# Mutating a minibinder against a Nudix hydrolase domain

The target is a Nudix hydrolase domain-containing protein from Coriobacteriia.

Target sequence: MSEGLDMIRGALAPDARLHERVVRADPEWQGKIFSVEHLRVELSDGSLDWREVVRHHGGAGVVAVRDGRVCLVRQYRVALGRMTLEIPAGKVDPGEPRDECAARELTEETGLVAERLELLTESYGAPGFTDEHTSVYFAHGLSQGDAAPDEGEFVDVLWVPVDDAVRAIRLGLIDDAKTVEGILAAKAYGML

Starting binder sequence: SELAGLYSRFIFSAFRRGRINAETYREARKAWREWAEGDPDDEESRRAFERRLLAIFEKEEAER

Folding the sequences together gives this model.
Amino acid sequence: MSEGLDMIRGALAPDARLHERVVRADPEWQGKIFSVEHLRVELSDGSLDWREVVRHHGGAGVVAVRDGRVCLVRQYRVALGRMTLEIPAGKVDPGEPRDECAARELTEETGLVAERLELLTESYGAPGFTDEHTSVYFAHGLSQGDAAPDEGEFVDVLWVPVDDAVRAIRLGLIDDAKTVEGILAAKAYGML
Amino acid sequence: SELAGLYSRFIFSAFRRGRINAETYREARKAWREWAEGDPDDEESRRAFERRLLAIFEKEEAER
């Protein structure tokens, strides 16, 4: 492994000049999906400041490919006020390993069953204000069973040629973060 | 809780293996989520969930 990887590891080492010590966390909101805190932090010069943080347990998603096509679900996202195309994914349940979450969400939303899941990426979507992160897996050994979407969840499965999905990312038509990163990571790793 | 995770996996396995249908799975998942997001460490809450889960599975069997 290269000089570049050593540089990256060095850059990630703790640095007291940049550290922020949490001295108090004030709960501001407790929702069904996330909570909001104000953190009182002590900076390296001893001064105090505030940080707004959203706490979220995160999720897992799956890149599933069959016959040169990637499995996407059509979903309305009220936060965006529009439709999206996304890989199957969902929130981690209490005590649930992320790969089991990914397998469960794949089956619930699409009926697909994977014999094995391989980790592609883990990413924090917006670390400037949230600890939410998503683990994205690649599915191996797909077979078809019955779907069971959650109550109130309306999901529509679409199989898109892989090359068109990649082009759609470049064109800005596919813009969900976990979907962009999952498809592009799988391509970069030679798995598509 | 560890026990909540075990039940989640049990319910999903039953669905994946075809032992319960999609509607029964959805009902079981809803019951599980309500318990897991409430007070899963309370023994009475757990027993109530377990009775509800059994009733859900038995309902499908009776509808054959």

All structures and changes in binding described here are computed predictions, not measurements.

Round 1. R26W+K30H is predicted to leave binding about the same. In the binder's second helix, Arg26 hydrogen-bonds to the backbone of target Pro149, whereas Trp26 lies against target Glu108, Ala148 and Asp150. Binder His30 only grazes target Glu151. The added packing may offset the lost hydrogen bond, and the starting sequence remains the working design.

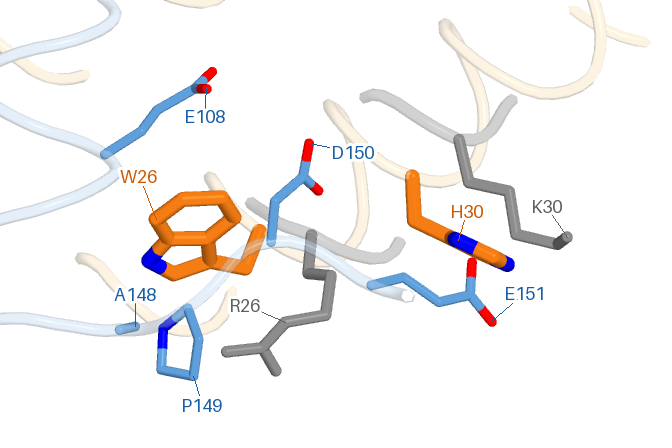
R26W+K30H near target Glu108, Ala148, Pro149, Asp150 and Glu151, with old side chains gray, new ones orange and target residues blue. Each close-up shows one of several predicted models, with close polar atoms joined by dashes; the text follows the consensus of the predictions, so the two can differ.

Round 2. With F15Y+A22F+A36T, the modelled interface is essentially as good as before. In the binder's first helix, Phe15 rests on target Asp146 and Ala148, while Tyr15 meets target Thr107 and hydrogen-bonds to the Asp146 backbone. Binder Phe22 leaves target Ala148 for Thr107 and Phe154, and binder Thr36 makes no lasting contact. The binder shifts, gaining some packing but losing its Arg26 hydrogen bond, so gains and losses seem to cancel. The mutations are set aside.

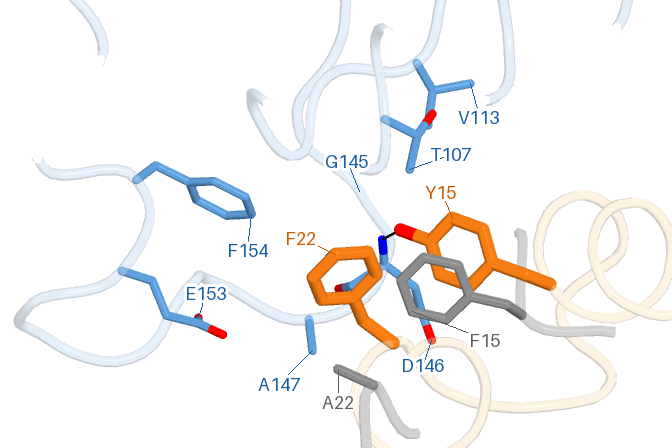
F15Y+A22F with target Thr107, Val113, Asp146 and Phe154.

Round 3. A4V+S8N+E37Y is predicted to strengthen binding. Binder Glu37, in the second helix, has no stable partner, but Tyr37 hydrogen-bonds to target Asp93 and packs against it and Pro94. This puts a ring beside a proline and removes a negative charge near an acidic loop, both plausible benefits. Binder Asn8 adds a hydrogen bond to target Glu96, Val4 brushes Pro94 as alanine did, and Trp32 loses its hold on Pro94. The mutations share the credit and enter the working design.

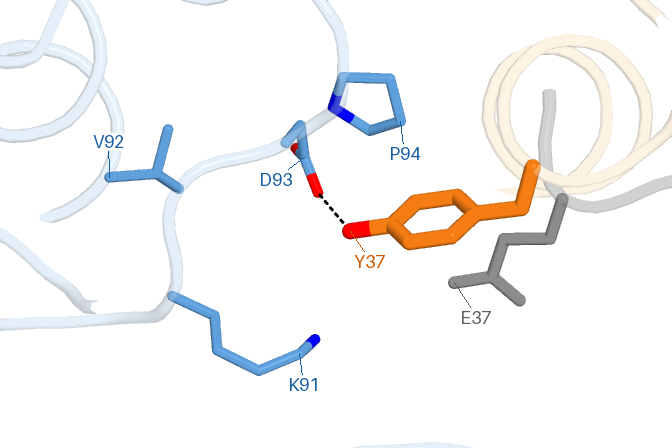
E37Y beside target Lys91, Val92, Asp93 and Pro94.

Round 4. N8R+F15D+R26F makes the binder much less likely to bind, by the model. No reliable bound structure emerges, so only the old contacts offer clues. Binder Phe15 covers target Thr107, Asp146 and Ala148, and aspartate would replace its ring with a negative charge beside another. The bond from binder Asn8 to target Glu96 is also at stake, while binder Arg26 touches the target only lightly here. The working design stands.

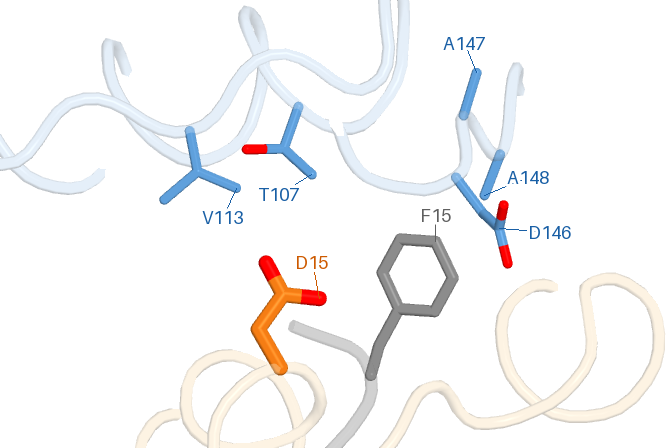
F15D, laid onto the earlier design's pose, with target Thr107, Asp146 and Ala148.

Round 5. S1N+R17D is predicted to strengthen binding greatly. Neither binder position, at the amino terminus or in the first helix, touches the target steadily before or after. The contacts do not explain the gain, though an effect on the binder's own fold is possible. Both mutations are carried forward.

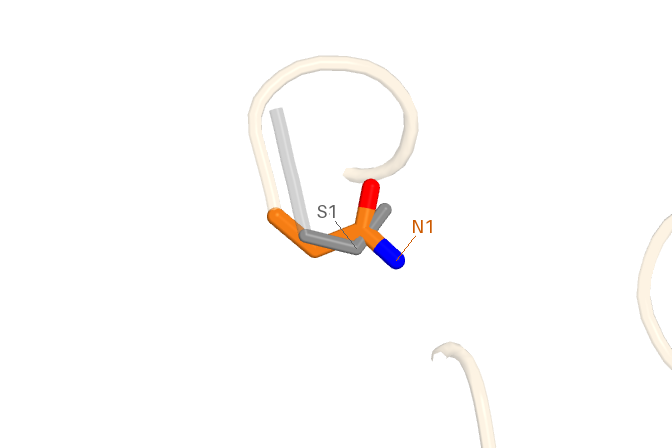
S1N, with no target residue close enough to be drawn.

Round 6. Under V4L+R16L+A22N, the modelled interface deteriorates sharply. Binder Leu4 still sits on target Pro94, but Leu16 only skims target Val113, against which Arg16 packs. Binder Asn22 gives up alanine's contact with target Ala148. The unchanged binder residues Phe15 and Tyr25 also lose Ala148, and Phe15 loses target Asp146, suggesting that this whole loop is held more loosely. None of the mutations is kept.

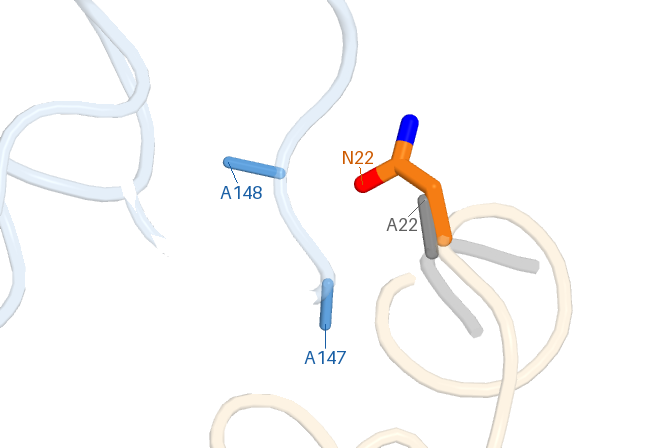
A22N near target Ala147 and Ala148.

Round 7. F15L+A36R+Y37D is predicted to be very harmful. Binder Phe15 spans target Thr107 and the loop from Asp146 to Ala148, but the smaller Leu15 reaches only Thr107. Binder Asp37 loses tyrosine's hydrogen bonds to target Lys91 and Asp93 and its packing on Pro94, which binder Val4 also leaves. Binder Arg36 gains a salt bridge to Asp93 and rests on Pro94, apparently too little compensation. The working design is unchanged.

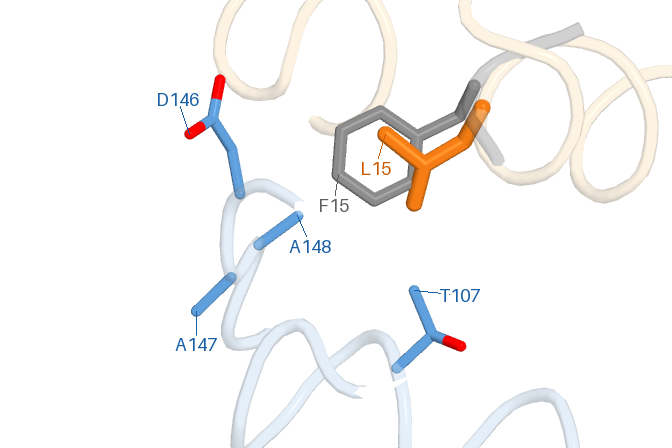
F15L with target Thr107, Asp146, Ala147 and Ala148.

Round 8. R9Q+F12Y+A36M is predicted to weaken binding severely, and the model cannot place the binder with confidence. Neutral glutamine cannot reproduce the salt bridge from binder Arg9 to target Glu100. Binder Phe12 lies on a target helix at Ala103, Arg104 and Thr107, where an added hydroxyl might not fit. Binder Ala36 has only a glancing contact to lose. The cause cannot be assigned to one mutation, and all are dropped.

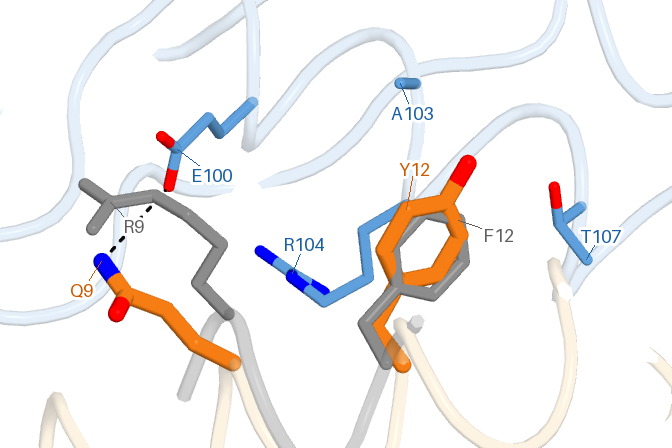
F12Y+R9Q beside target Glu100, Ala103, Arg104 and Thr107.

Round 9. The modelled interface deteriorates greatly with R16L+W32N+Y37G. Binder Leu16 maintains contact with target Val113, which points suspicion toward the second helix. There, binder Trp32 and Tyr37 cover target Asp93 and Pro94, while Asn32 and Gly37 hold nothing steadily. Binder Val4 comes off Pro94 too, and glycine may destabilize the helix. The working design stays.

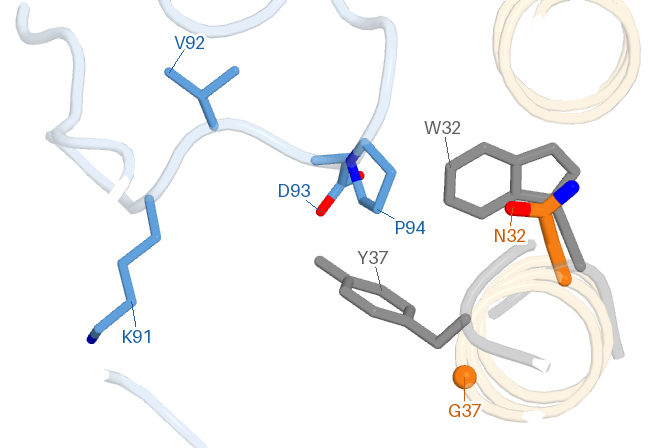
Y37G+W32N next to target Lys91, Val92, Asp93 and Pro94.

Round 10. By the model, F12R+F15Q+Y25L is far less likely to bind, and it has no dependable docked position. The mutations remove the binder's Phe12 and Phe15 rings together with Tyr25, which hydrogen-bonds to target Glu108 and packs against it and Ala148. Losing so much aromatic surface is probably costly, and binder Arg12 would put a positive charge beside target Arg104. The variant is discarded.

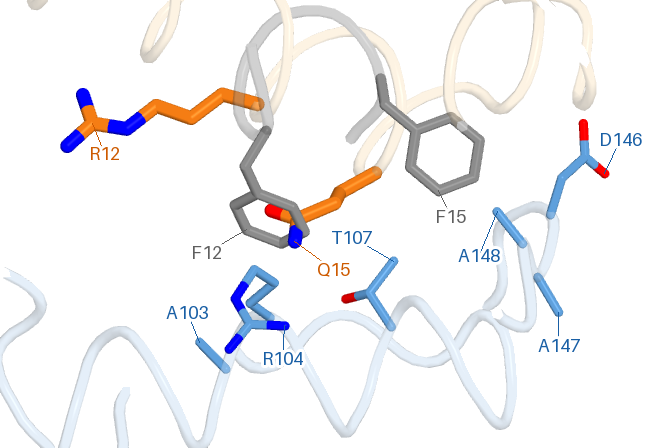
F15Q+F12R, laid onto the earlier design's pose, with target Ala103, Arg104, Thr107, Asp146 and Ala148.

Round 11. R16L+A22N+R26K is predicted to weaken binding substantially. Binder Asn22 trades target Ala148 for packing on Pro149 and a hydrogen bond to Glu153, while binder Leu16 and Lys26 make only faint contacts. Binder Tyr37 gains packing on target Asp93, but Phe15 slips off target Thr107, Asp146 and Ala148. Round 6 also pairs R16L with A22N and loosens Phe15, hinting that the pair unsettles this ring. Nothing is adopted.

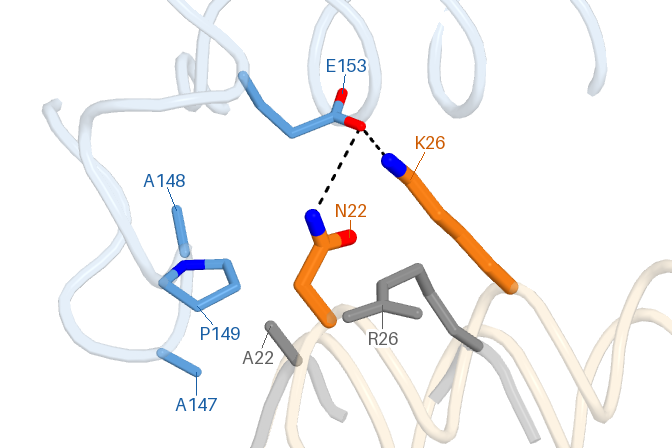
A22N+R26K near target Ala147, Ala148, Pro149 and Glu153.

Round 12. A14L+R19L+R33K is predicted to be harmful. Binder Arg33, in the second helix, forms a salt bridge with target Asp150, whereas Lys33 here just brushes target Asp93. Binder Tyr25 also loses its packing on target Ala148. Binder positions 14 and 19 have no stable target contact either way, so any effect of theirs is probably indirect. The working design is retained.

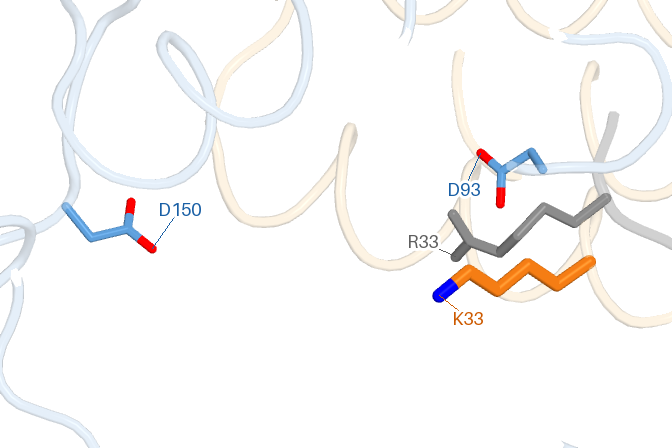
R33K with target Asp93 and Asp150.

Round 13. With Y25W+R33H+Y37M, the model finds the binder much less likely to bind and yields no trustworthy complex. Tryptophan is bulkier than binder Tyr25 and lacks its hydroxyl for bonding to target Glu108. Mostly neutral histidine is a poor substitute in the salt bridge from binder Arg33 to target Asp150, and methionine cannot recreate binder Tyr37's hydrogen bonds. Any of these could contribute, and none is kept.

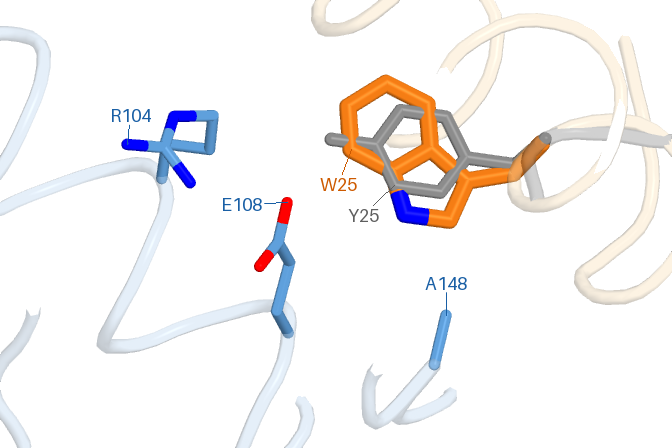
Y25W, laid onto the earlier design's pose, with target Arg104, Glu108 and Ala148.

Round 14. Y25R+A36M+Y37W is predicted to weaken binding greatly, leaving the binder's placement uncertain. Arginine at binder position 25 could in principle pair with target Glu108, but it gives up the ring against Ala148 and lies near target Arg104. Binder Trp37 stays aromatic but lacks the tyrosine hydroxyl, while Met36 adds bulk near target Pro94. The tyrosines may matter for both shape and hydrogen bonding, and the working design keeps them.

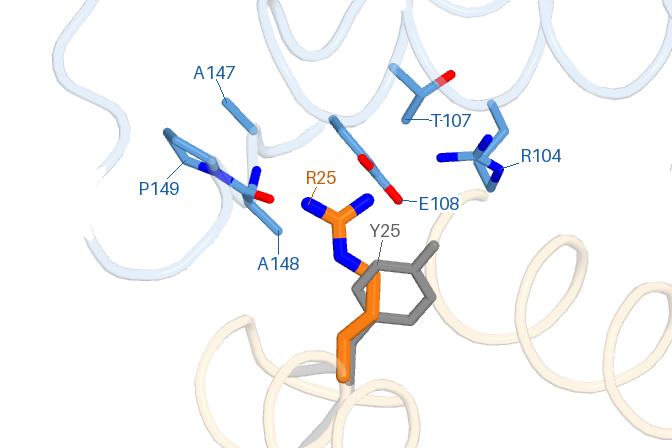
Y25R, laid onto the earlier design's pose, with target Arg104, Thr107, Glu108 and Ala148.

Round 15. R9H+R29F is predicted to be strongly harmful, with no credible bound arrangement. Binder Arg9 pairs with target Glu100, and binder Arg29 bridges target Asp93 and Glu108. Arg29 also packs against the like-charged target Arg104, but any relief from removing that repulsion seems outweighed by giving up the salt bridges. Both arginines stay.

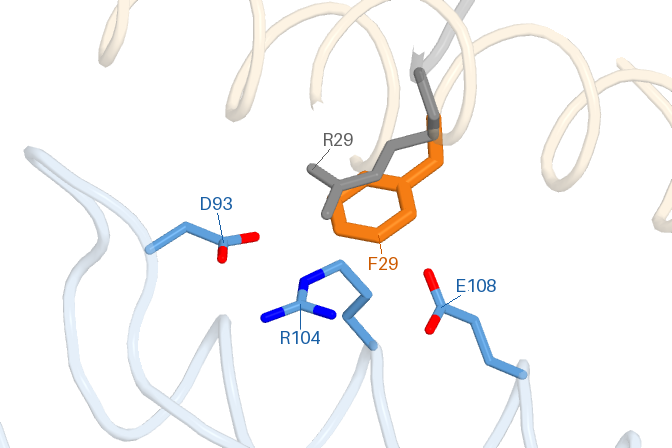
R29F among target Asp93, Arg104 and Glu108.

Round 16. With A14L+R33K+I56A, the modelled interface improves. Binder Lys33 preserves the salt bridge to target Asp150, while Leu14 and Ala56, the latter in the third helix, make no steady target contact. The contacts do not account for the gain. Round 12 shares A14L+R33K, so the different outcome appears to lie in including I56A, keeping binder Arg19, or both. This variant becomes the working design.

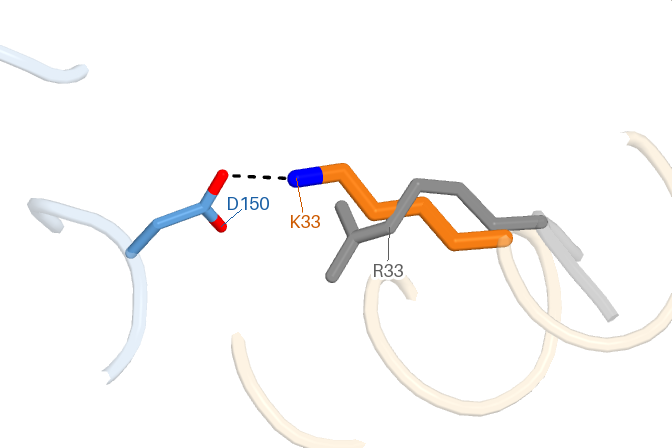
R33K beside target Asp150.

Round 17. R29L+K30L+Y37R is predicted to weaken binding by a wide margin. Binder Leu29 touches target Glu108 but cannot form arginine's salt bridges, and binder Leu30 and Arg37 find no stable partner, ending tyrosine's grip on target Asp93 and Pro94. The binder shifts: its Arg9 leaves target Glu100 for Asp93, and its Val4 leaves Pro94. New hydrogen bonds from binder Asn8 to target Arg104 and Glu108 apparently cannot compensate. The mutations are not kept.

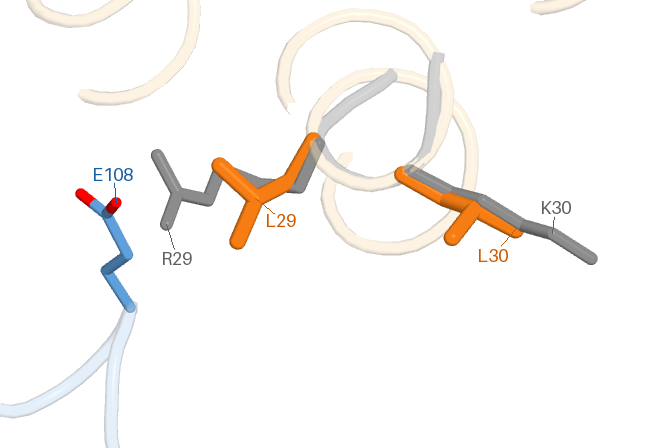
R29L+K30L near target Glu108, with the old binder laid onto the new pose.

The best design overall comes from round 16 and carries S1N+A4V+S8N+A14L+R17D+R33K+E37Y+I56A. It is predicted to bind far more strongly than the starting binder, and its interface is modelled with confidence.

Final binder sequence: NELVGLYNRFIFSLFRDGRINAETYREARKAWKEWAYGDPDDEESRRAFERRLLAAFEKEEAER

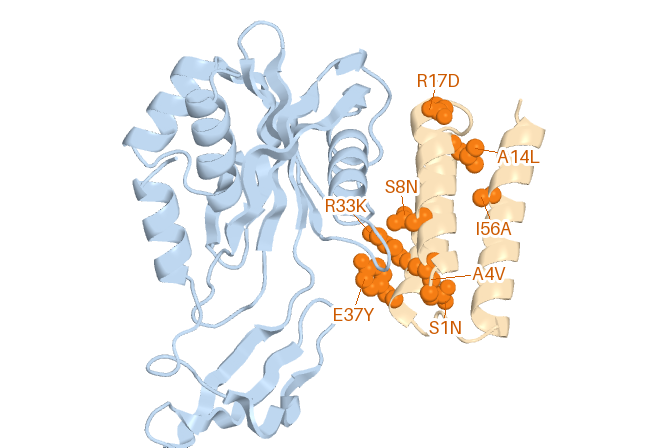
The final complex, with the target pale blue, the binder pale orange and side chains that differ from the start as orange spheres.

The predictions favor a binder that combines aromatic packing with well-placed positive charges, although no round tests a mutation alone. Binder Phe12 covers target Ala103, Arg104 and Thr107, and Phe15 extends onto the Asp146 to Ala148 loop, where tyrosine also appears tolerable. Binder Tyr25 supplies both a ring and a hydrogen bond at target Glu108. Binder Trp32, Tyr37 and Val4 cover target Asp93 and Pro94, and binder Arg16 rests on target Val113.

For the target's acidic residues, the predictions favor binder Arg9 facing Glu100, Arg29 between Asp93 and Glu108, and lysine or arginine at position 33 facing Asp150. Binder position 26 seems to accept either arginine or tryptophan. The model disfavors combinations that shrink or replace the key rings, remove the charge at binder positions 9 or 29, or pair Leu16 with Asn22, even when new contacts form elsewhere. Positions away from the interface are also worth varying, since they can change predicted binding without touching the target.